The target is the SPASM domain-containing protein from Pseudomonadota, possibly one domain of it.

Target sequence: MYRFLRNEINSTYIQFIPCVEPKNFHTVAPQHWQIDSMPMLGSTAAKPGHADSVVTDWSVDPDDWGYFLSRTFDEWYRKDVGRVLVNLFETAVVQTMGRPAQTCVTAEFCGKALAIEHDGEVYSCDHYVYPSYSLGNIHKTHLGEMAFSARQQSFGYAKRDSLPAYCAQCKHLKLCWGECPKNRFVRSPAGEPGLNYLCSGIRRFYDHAGPAIRQLAKQSAA

Starting binder, the first parent sequence: MHRFIIVDVTTPDGDVLEFFIDMGPDDDDDDRAEAVALIARHFGVRVRERYRVDGRRHALTFR

Backbone model:
Amino acid sequence: MYRFLRNEINSTYIQFIPCVEPKNFHTVAPQHWQIDSMPMLGSTAAKPGHADSVVTDWSVDPDDWGYFLSRTFDEWYRKDVGRVLVNLFETAVVQTMGRPAQTCVTAEFCGKALAIEHDGEVYSCDHYVYPSYSLGNIHKTHLGEMAFSARQQSFGYAKRDSLPAYCAQCKHLKLCWGECPKNRFVRSPAGEPGLNYLCSGIRRFYDHAGPAIRQLAKQSAA
Amino acid sequence: MHRFIIVDVTTPDGDVLEFFIDMGPDDDDDDRAEAVALIARHFGVRVRERYRVDGRRHALTFR
């Protein structure tokens, strides 16, 4: 995949977006799921292709995601640093330097990217088009009032503030921040709700790439 | 699969807001221009269009 995008498509900026689709994602947001409906990290229910799985068969396997990212990083690190921008790798270097994340996914807070539906209704995020996340309507209320509202700020702060202790104790916290809350429907090893479905793969990636990311961050800080 | 546009607003204070706008299945280029104009009127700022490479989506960014 990466070599094809580099060589055949000749792309100089690349963002990989994993397919994660809960079987019931259209009914309620993950943070409103019953805790006993959230599978344990590493269980068959937290992986695609099992009868008890909470995700669709075409969703990415968390461990496969970690493997893909690690192999892609090795190719990028060997040949393409400074020539090809891979969003996840660039933001990881920048965040290691102590600068803000370049994407809401790995940022400490979110809430700066809102959704407007065709009827003018404004929602907290394009992944959060649910009645309980409506901020108002563009034809009735100024967008700035909705975007800077206390309710929208609380939505953004909840990204960090809802993290389980497993994330707070993770050595990769400052690079990950638990990623997008839309994927936080798995339980930690201690049984805590709200762990990212992709956590095992994300952790594998940062364990693998960490030394090289730190090296790049030191070089860039000079 | 639905069409949407992305409009980025940079406020005078340097904040960047992003709006994902669902255009609906029947919306055209005039509807898109009207949506961008409506957002521009709300913030009183310049609008910069930003493209997203996903085959069916475009981004607009205020400058």

Every structure and every outcome in this talk was computed by a prediction model; nobody measured binding in an assay.

The first mutant carried p.Gly24Ser, a change in a binder loop. The parent sequence had no confidently modelled complex, so we could not say what Gly24 touched. The mutant was predicted to be about neutral, and the parent sequence stayed. Serine added a small polar group, but its surroundings remained just as uncertain, so the model offered no contact to reason from.

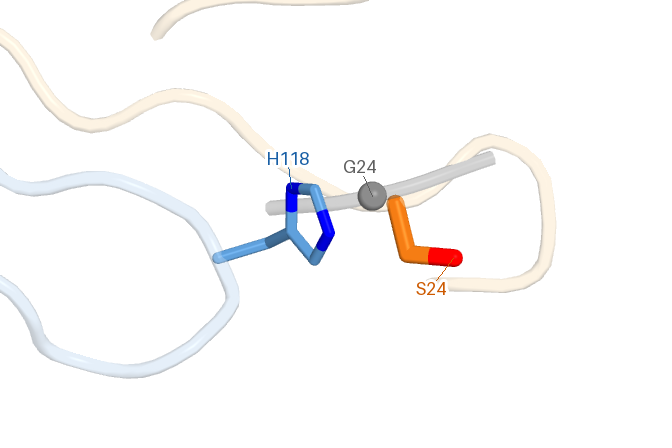
Close-up of p.Gly24Ser, with the old side chain in gray, the new one in orange and the target's His118 in blue. Dashes in these pictures mark polar contacts in a single prediction; a bond that most other predictions lack is treated as absent in the text.

The second mutant combined p.Phe20Arg, in the binder's second strand, with p.His42Tyr, in its first helix. Again, the parent sequence gave no reliable contacts for either residue. The pair came out behind in the prediction and was dropped. The placement was still uncertain. Arginine replaced an aromatic, greasy side chain with a charged one, which may have hurt, but the two changes were never separated.

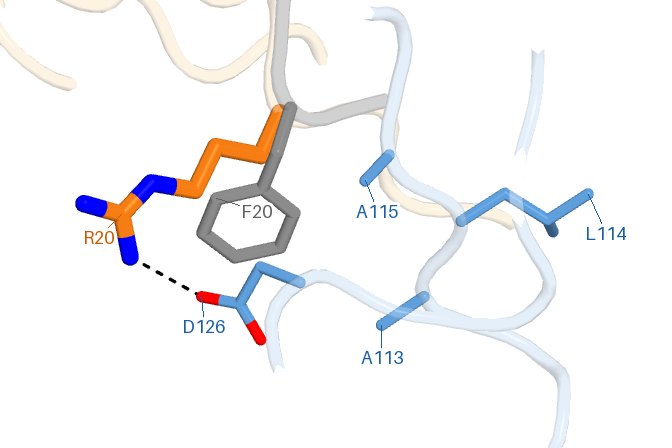
Close-up of p.Phe20Arg, with the target's Ala113, Leu114, Ala115 and Asp126.

Then came p.Val16Pro, at the start of that same second strand. Val16 had no trustworthy contacts to lose. This single change was predicted to stabilize the complex by a large margin, and it became part of the parent sequence. The binder now had a confident placement, yet Pro16 itself only grazed the target's Lys112. So direct contact hardly explains the gain; proline restricts the backbone, and a better-held strand is one possible reason.

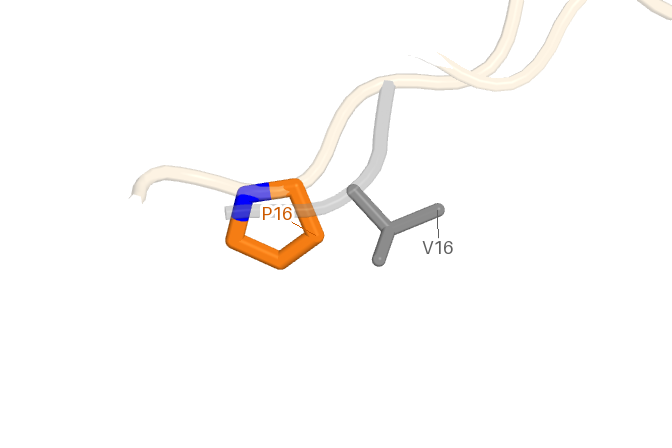
Close-up of p.Val16Pro, where no target residue is close enough to be drawn.

With a placed complex, we could look at p.Phe20Ile/p.Leu38Ala. Phe20 lay against the target's Ala113 and Asp126, and its backbone paired with the backbones of Leu114 and Ile116 in a target strand. Leu38, on the binder's helix, rested on the target's Ile138. The mutant was predicted to destabilize the complex severely, and the parent sequence was kept. The confident placement disappeared. Both changes removed hydrophobic bulk, a likely cause, though we cannot divide the blame.

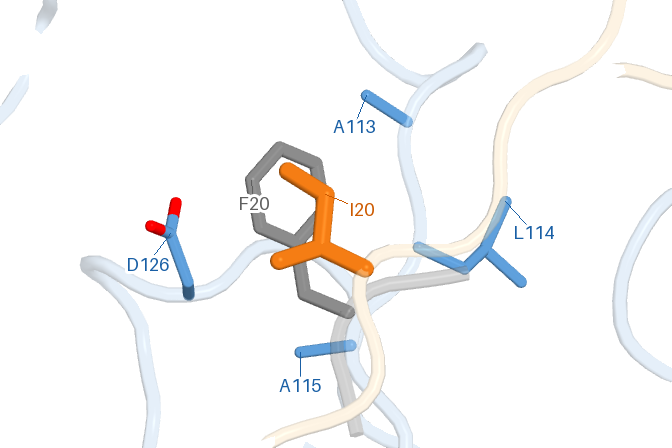
Close-up of p.Phe20Ile, with the target's Ala113, Leu114, Ala115 and Asp126.

The next mutant returned to the loop with p.Gly24Leu. In the parent sequence, Gly24 made only slight contact with the target's His118. The prediction barely moved, and the change was not carried forward. Leu24 did lie more fully against His118, so the extra greasy contact was apparently worth little at this spot.

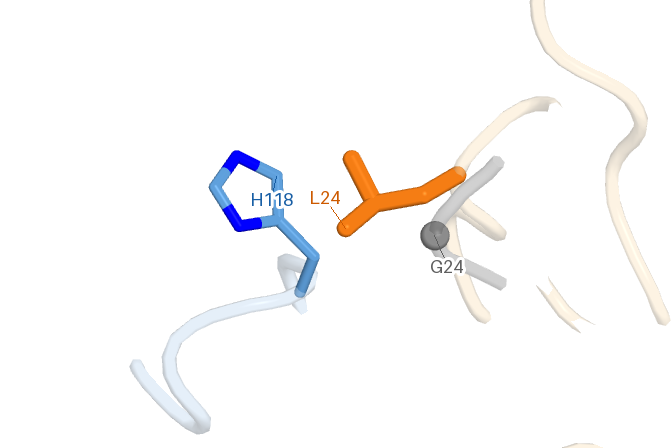
Close-up of p.Gly24Leu beside the target's His118.

In p.Phe19Trp, one aromatic replaced another in the second strand. Phe19 sat against the target's Leu114 and Ile116, in a strand, and Leu143, in a helix. The mutant came out far behind in the prediction, so the parent sequence stood. No confident placement survived. Tryptophan is larger than phenylalanine, and the likely reading is that this greasy site had no room for the extra bulk.

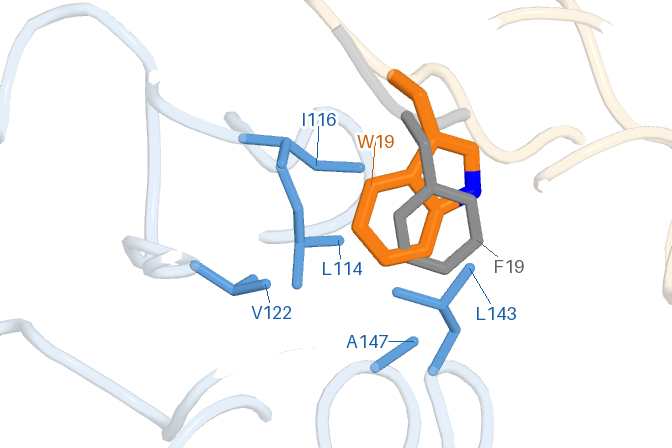
Close-up of p.Phe19Trp, with the target's Leu114, Ile116, Val122, Leu143 and Ala147.

The following mutant was p.Ile21Val/p.Phe62Arg. Ile21, in the second strand, lightly touched the target's Ile116. Phe62, in a loop near the binder's end, lay against the target's Val60, Trp65 and Phe68, and its backbone paired with those of Ile17 and Cys19. The pair came out clearly ahead in the prediction, and both changes entered the parent sequence. The whole binder shifted. Val21 now sat more firmly on Ile116, while Arg62 formed a salt bridge with the target's Glu117 and lay against Val129. Opposite charges may have helped, but the shift and the pairing leave the credit shared.

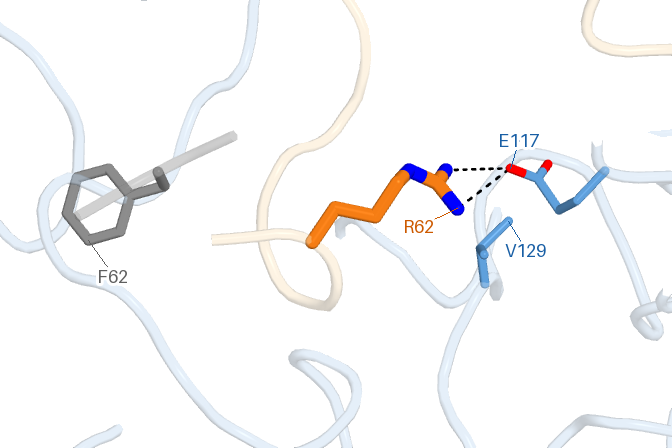
Close-up of p.Phe62Arg, with the old binder laid onto the new pose and the target's Glu117 and Val129 shown.

Next we had p.Phe19Thr/p.Phe20Leu, two neighbours in the second strand. Phe19 still covered the target's Leu114, Ile116 and Leu143; Phe20 still met Ala113 and Asp126 and held its backbone pairing with Leu114 and Ile116. The mutant was predicted to destabilize the complex badly and was set aside. The placement was lost. Two aromatic rings had gone at once, which probably stripped away much of the greasy surface, but neither loss was tested alone here.

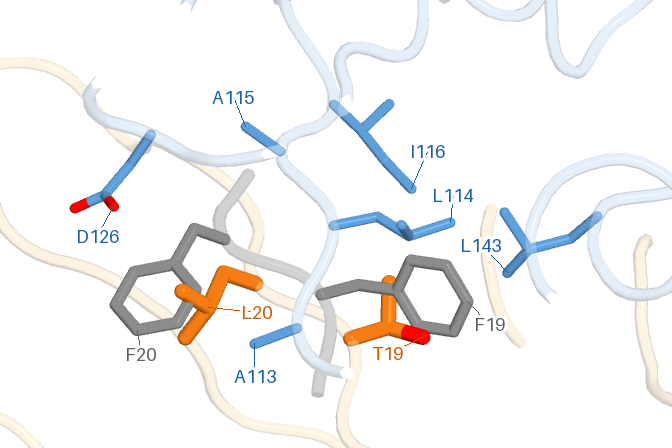
Close-up of p.Phe19Thr and p.Phe20Leu, with the target's Ala113, Leu114, Ala115, Ile116, Asp126 and Leu143.

The change p.Arg62His then tested the recently introduced arginine. Arg62 had its salt bridge with the target's Glu117 and its contact with Val129. The prediction was essentially level, and the arginine stayed in the parent sequence. His62 kept no steady contact with the target. That suggests the Arg62 salt bridge, attractive as it looked, contributed little on its own.

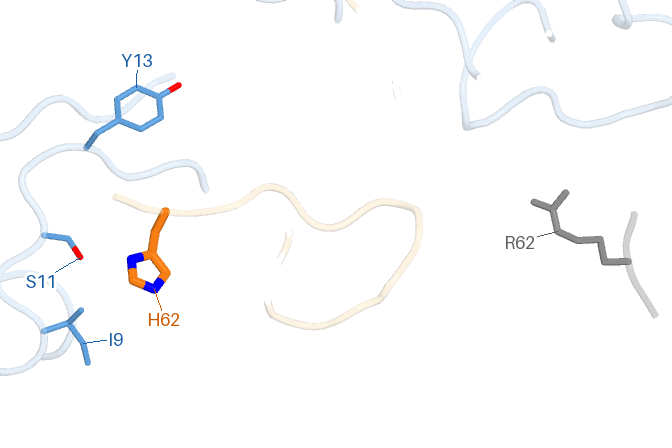
Close-up of p.Arg62His, with the old binder laid onto the new pose and the target's Ile9, Ser11 and Tyr13 shown.

Another mutant joined p.Asp27Ala and p.Arg46Pro, both in binder loops. Neither old residue had a steady contact with the target. Together they were predicted to stabilize the complex, a clear gain, and both were carried forward. Ala27 and Pro46 did not touch the target either. Elsewhere, the binder's Arg52 gained a salt bridge with the target's Asp126. That attraction may be part of the benefit, but we cannot tell which change, if either alone, brought it about.

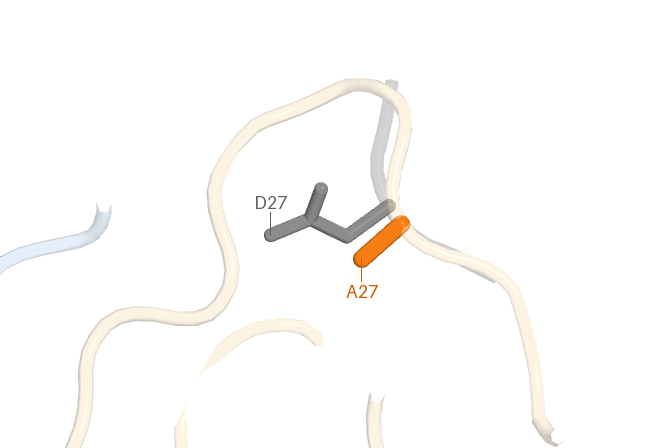
Close-up of p.Asp27Ala, where no target residue is close enough to be drawn.

In p.Leu17Trp/p.Asp22Asn, both changes fell in the second strand. Leu17 lay against the target's Lys112, Ala147 and Phe148. Asp22 paired through its backbone with Ile116 and His118, while its acidic side chain sat close to the target's own acidic Glu117. The mutant came out far behind in the prediction, leaving the parent sequence in place. Yet Trp17 kept the old contacts and added Leu114, and Asn22 kept its backbone pairing and hydrogen-bonded to Glu117. Nearby, the side chain of His42 lost its hydrogen bond to the backbone of Ile138. Tryptophan's extra bulk may have disturbed its surroundings, but the contacts alone do not account for so large a drop.

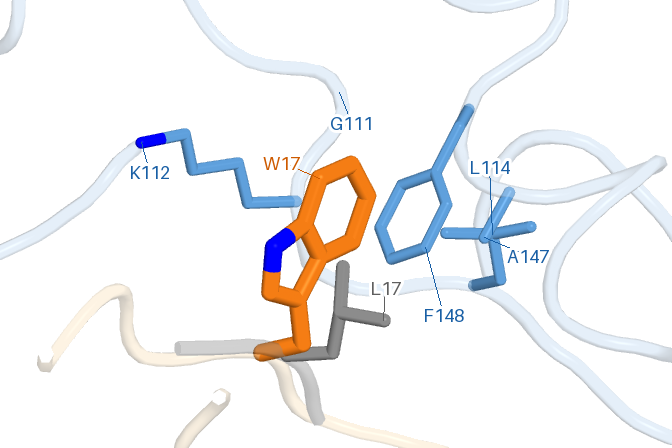
Close-up of p.Leu17Trp, with the target's Gly111, Lys112, Leu114, Ala147 and Phe148.

The next pair was p.Ile39Leu, on the helix, and p.Arg63His, at the very end of the chain. Ile39 rested on the target's Ile116 and Leu143; Arg63 had no steady contact. This mutant was predicted to destabilize the complex, and the parent sequence was retained. Leu39 met the same two residues, and His63 just reached the target's Phe25. Nothing in those contacts explains the decline.

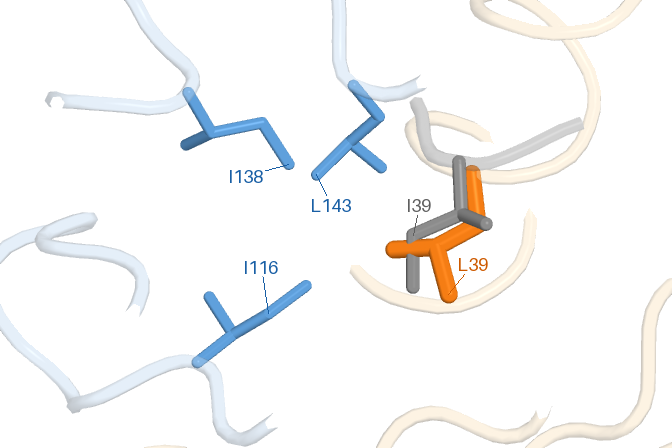
Close-up of p.Ile39Leu, with the target's Ile116, Ile138 and Leu143.

We then saw p.Leu17Pro/p.Asp22Glu. Leu17 had the same contacts with the target's Lys112, Ala147 and Phe148, and Asp22 the same backbone pairing beside Glu117. The prediction fell heavily, and neither change was kept. The confident placement vanished. Proline cannot offer leucine's flexible greasy side chain, a plausible loss here, though the longer acid at position 22 was changed at the same time.

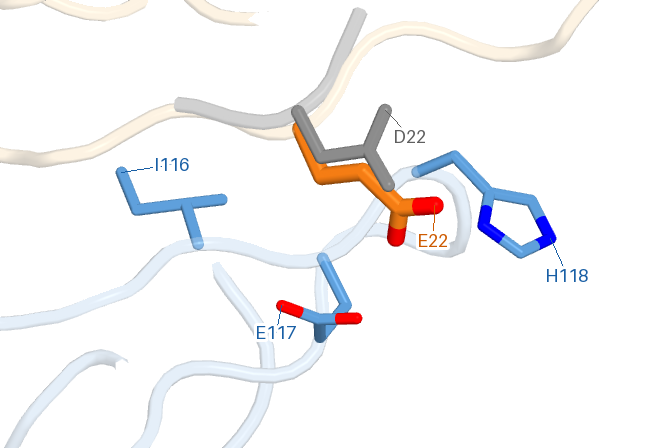
Close-up of p.Asp22Glu, with the target's Ile116, Glu117 and His118.

The mutant p.Phe19Leu/p.His42Arg touched strand and helix together. Phe19 covered the target's Leu114, Ile116 and Leu143. The side chain of His42 hydrogen-bonded to the backbones of Ile138 and Leu143, its own backbone bonded to His142, and it lay against all three. The mutant came out far behind in the prediction and went no further. No confident placement remained. One likely factor is the loss of an aromatic ring at both positions, but their shares are unknown.

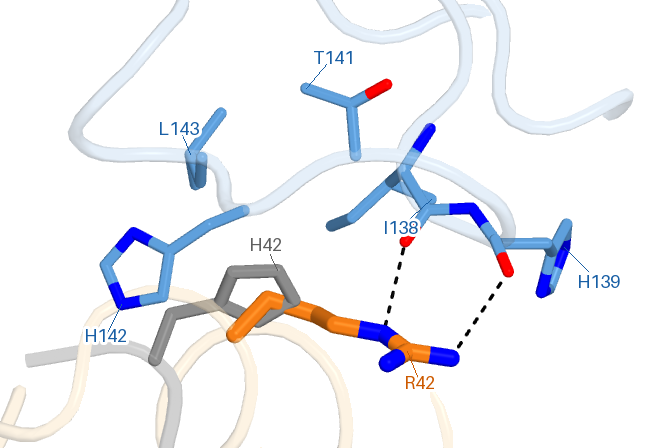
Close-up of p.His42Arg, with the target's Ile138, His139, Thr141, His142 and Leu143.

Position 22 came back in p.Asp22Tyr/p.Thr61Val. Asp22 held its backbone pairing with the target's Ile116 and His118, next to Glu117; Thr61, in a loop, lay against Val129. The pair was predicted to destabilize the complex, so the parent sequence remained. The binder shifted. Tyr22 kept the pairing and reached Asp126 as well as Glu117, whereas Val61 left Val129 and only brushed the target's Ile17. Removing the like charge at position 22 had not been enough to produce a gain.

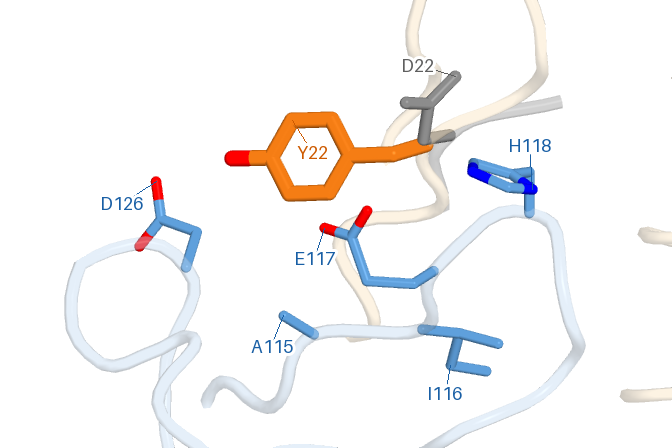
Close-up of p.Asp22Tyr, with the target's Ala115, Ile116, Glu117, His118 and Asp126.

Finally, p.Leu17Trp/p.Phe19Met altered two greasy residues of the second strand. Leu17 sat on the target's Lys112, Ala147 and Phe148, Phe19 on Leu114, Ile116 and Leu143. The mutant came out behind in the prediction, and the parent sequence was unchanged. Trp17 added contacts with Gly111 and Leu114, and Met19 kept all of its partners, but the binder shifted and His42 again lost its side-chain bond to the backbone of Ile138. More contact at position 17 was evidently no guarantee of a better complex.

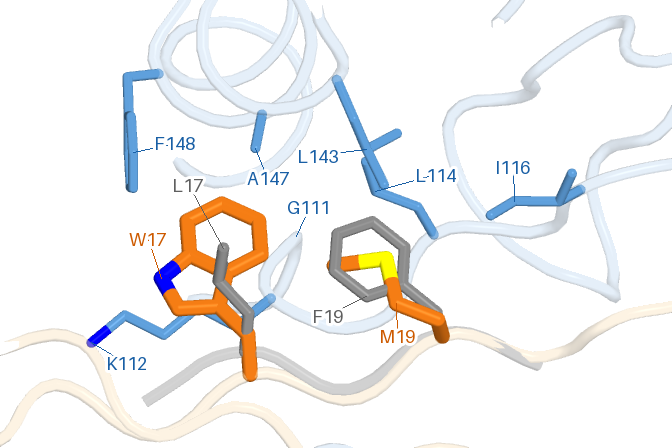
Close-up of p.Leu17Trp and p.Phe19Met, with the target's Gly111, Lys112, Leu114, Ile116, Leu143, Ala147 and Phe148.

The overall best was therefore the parent sequence carrying p.Val16Pro, p.Ile21Val, p.Asp27Ala, p.Arg46Pro and p.Phe62Arg, predicted to be far ahead of the starting binder.

Final binder sequence: MHRFIIVDVTTPDGDPLEFFVDMGPDADDDDRAEAVALIARHFGVPVRERYRVDGRRHALTRR

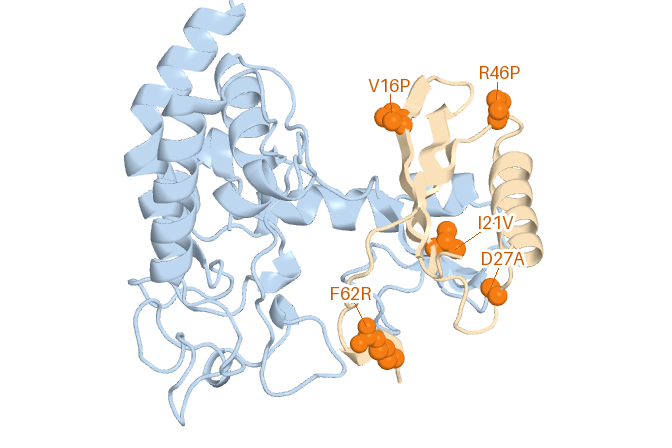
The whole final complex, with the target in pale blue, the binder in pale orange and the side chains that differ from the start as orange spheres.

So what did this target want from a binder? The predictions favored a strand laid along the target's own strand, from Ala113 to Glu117, with a helix beside it. On the binder's strand, they favored phenylalanine at 19: tryptophan alone fared far worse, and threonine, leucine and methionine all fell behind in combinations. Phenylalanine also looked best at 20, and leucine at 17, though their replacements were never tested alone. Proline at 16 had the clearest support of any single change.

On the helix, the predictions favored keeping leucine at 38, isoleucine at 39 and histidine at 42, again with the doubt that comes from paired changes. Asp22 is best left alone for now, despite its acidic neighbour Glu117, since asparagine, glutamate and tyrosine all came out behind alongside other changes.

Around the edge, basic residues suited the target's acids: in the final model Arg52 paired with Asp126 and Arg57 with Glu117. Positions 24 and 62 looked tolerant in the single changes tried. What the predictions advised against was extra bulk at 19, loss of greasy surface along the central strand, and the assumption that one more contact must mean a stronger complex.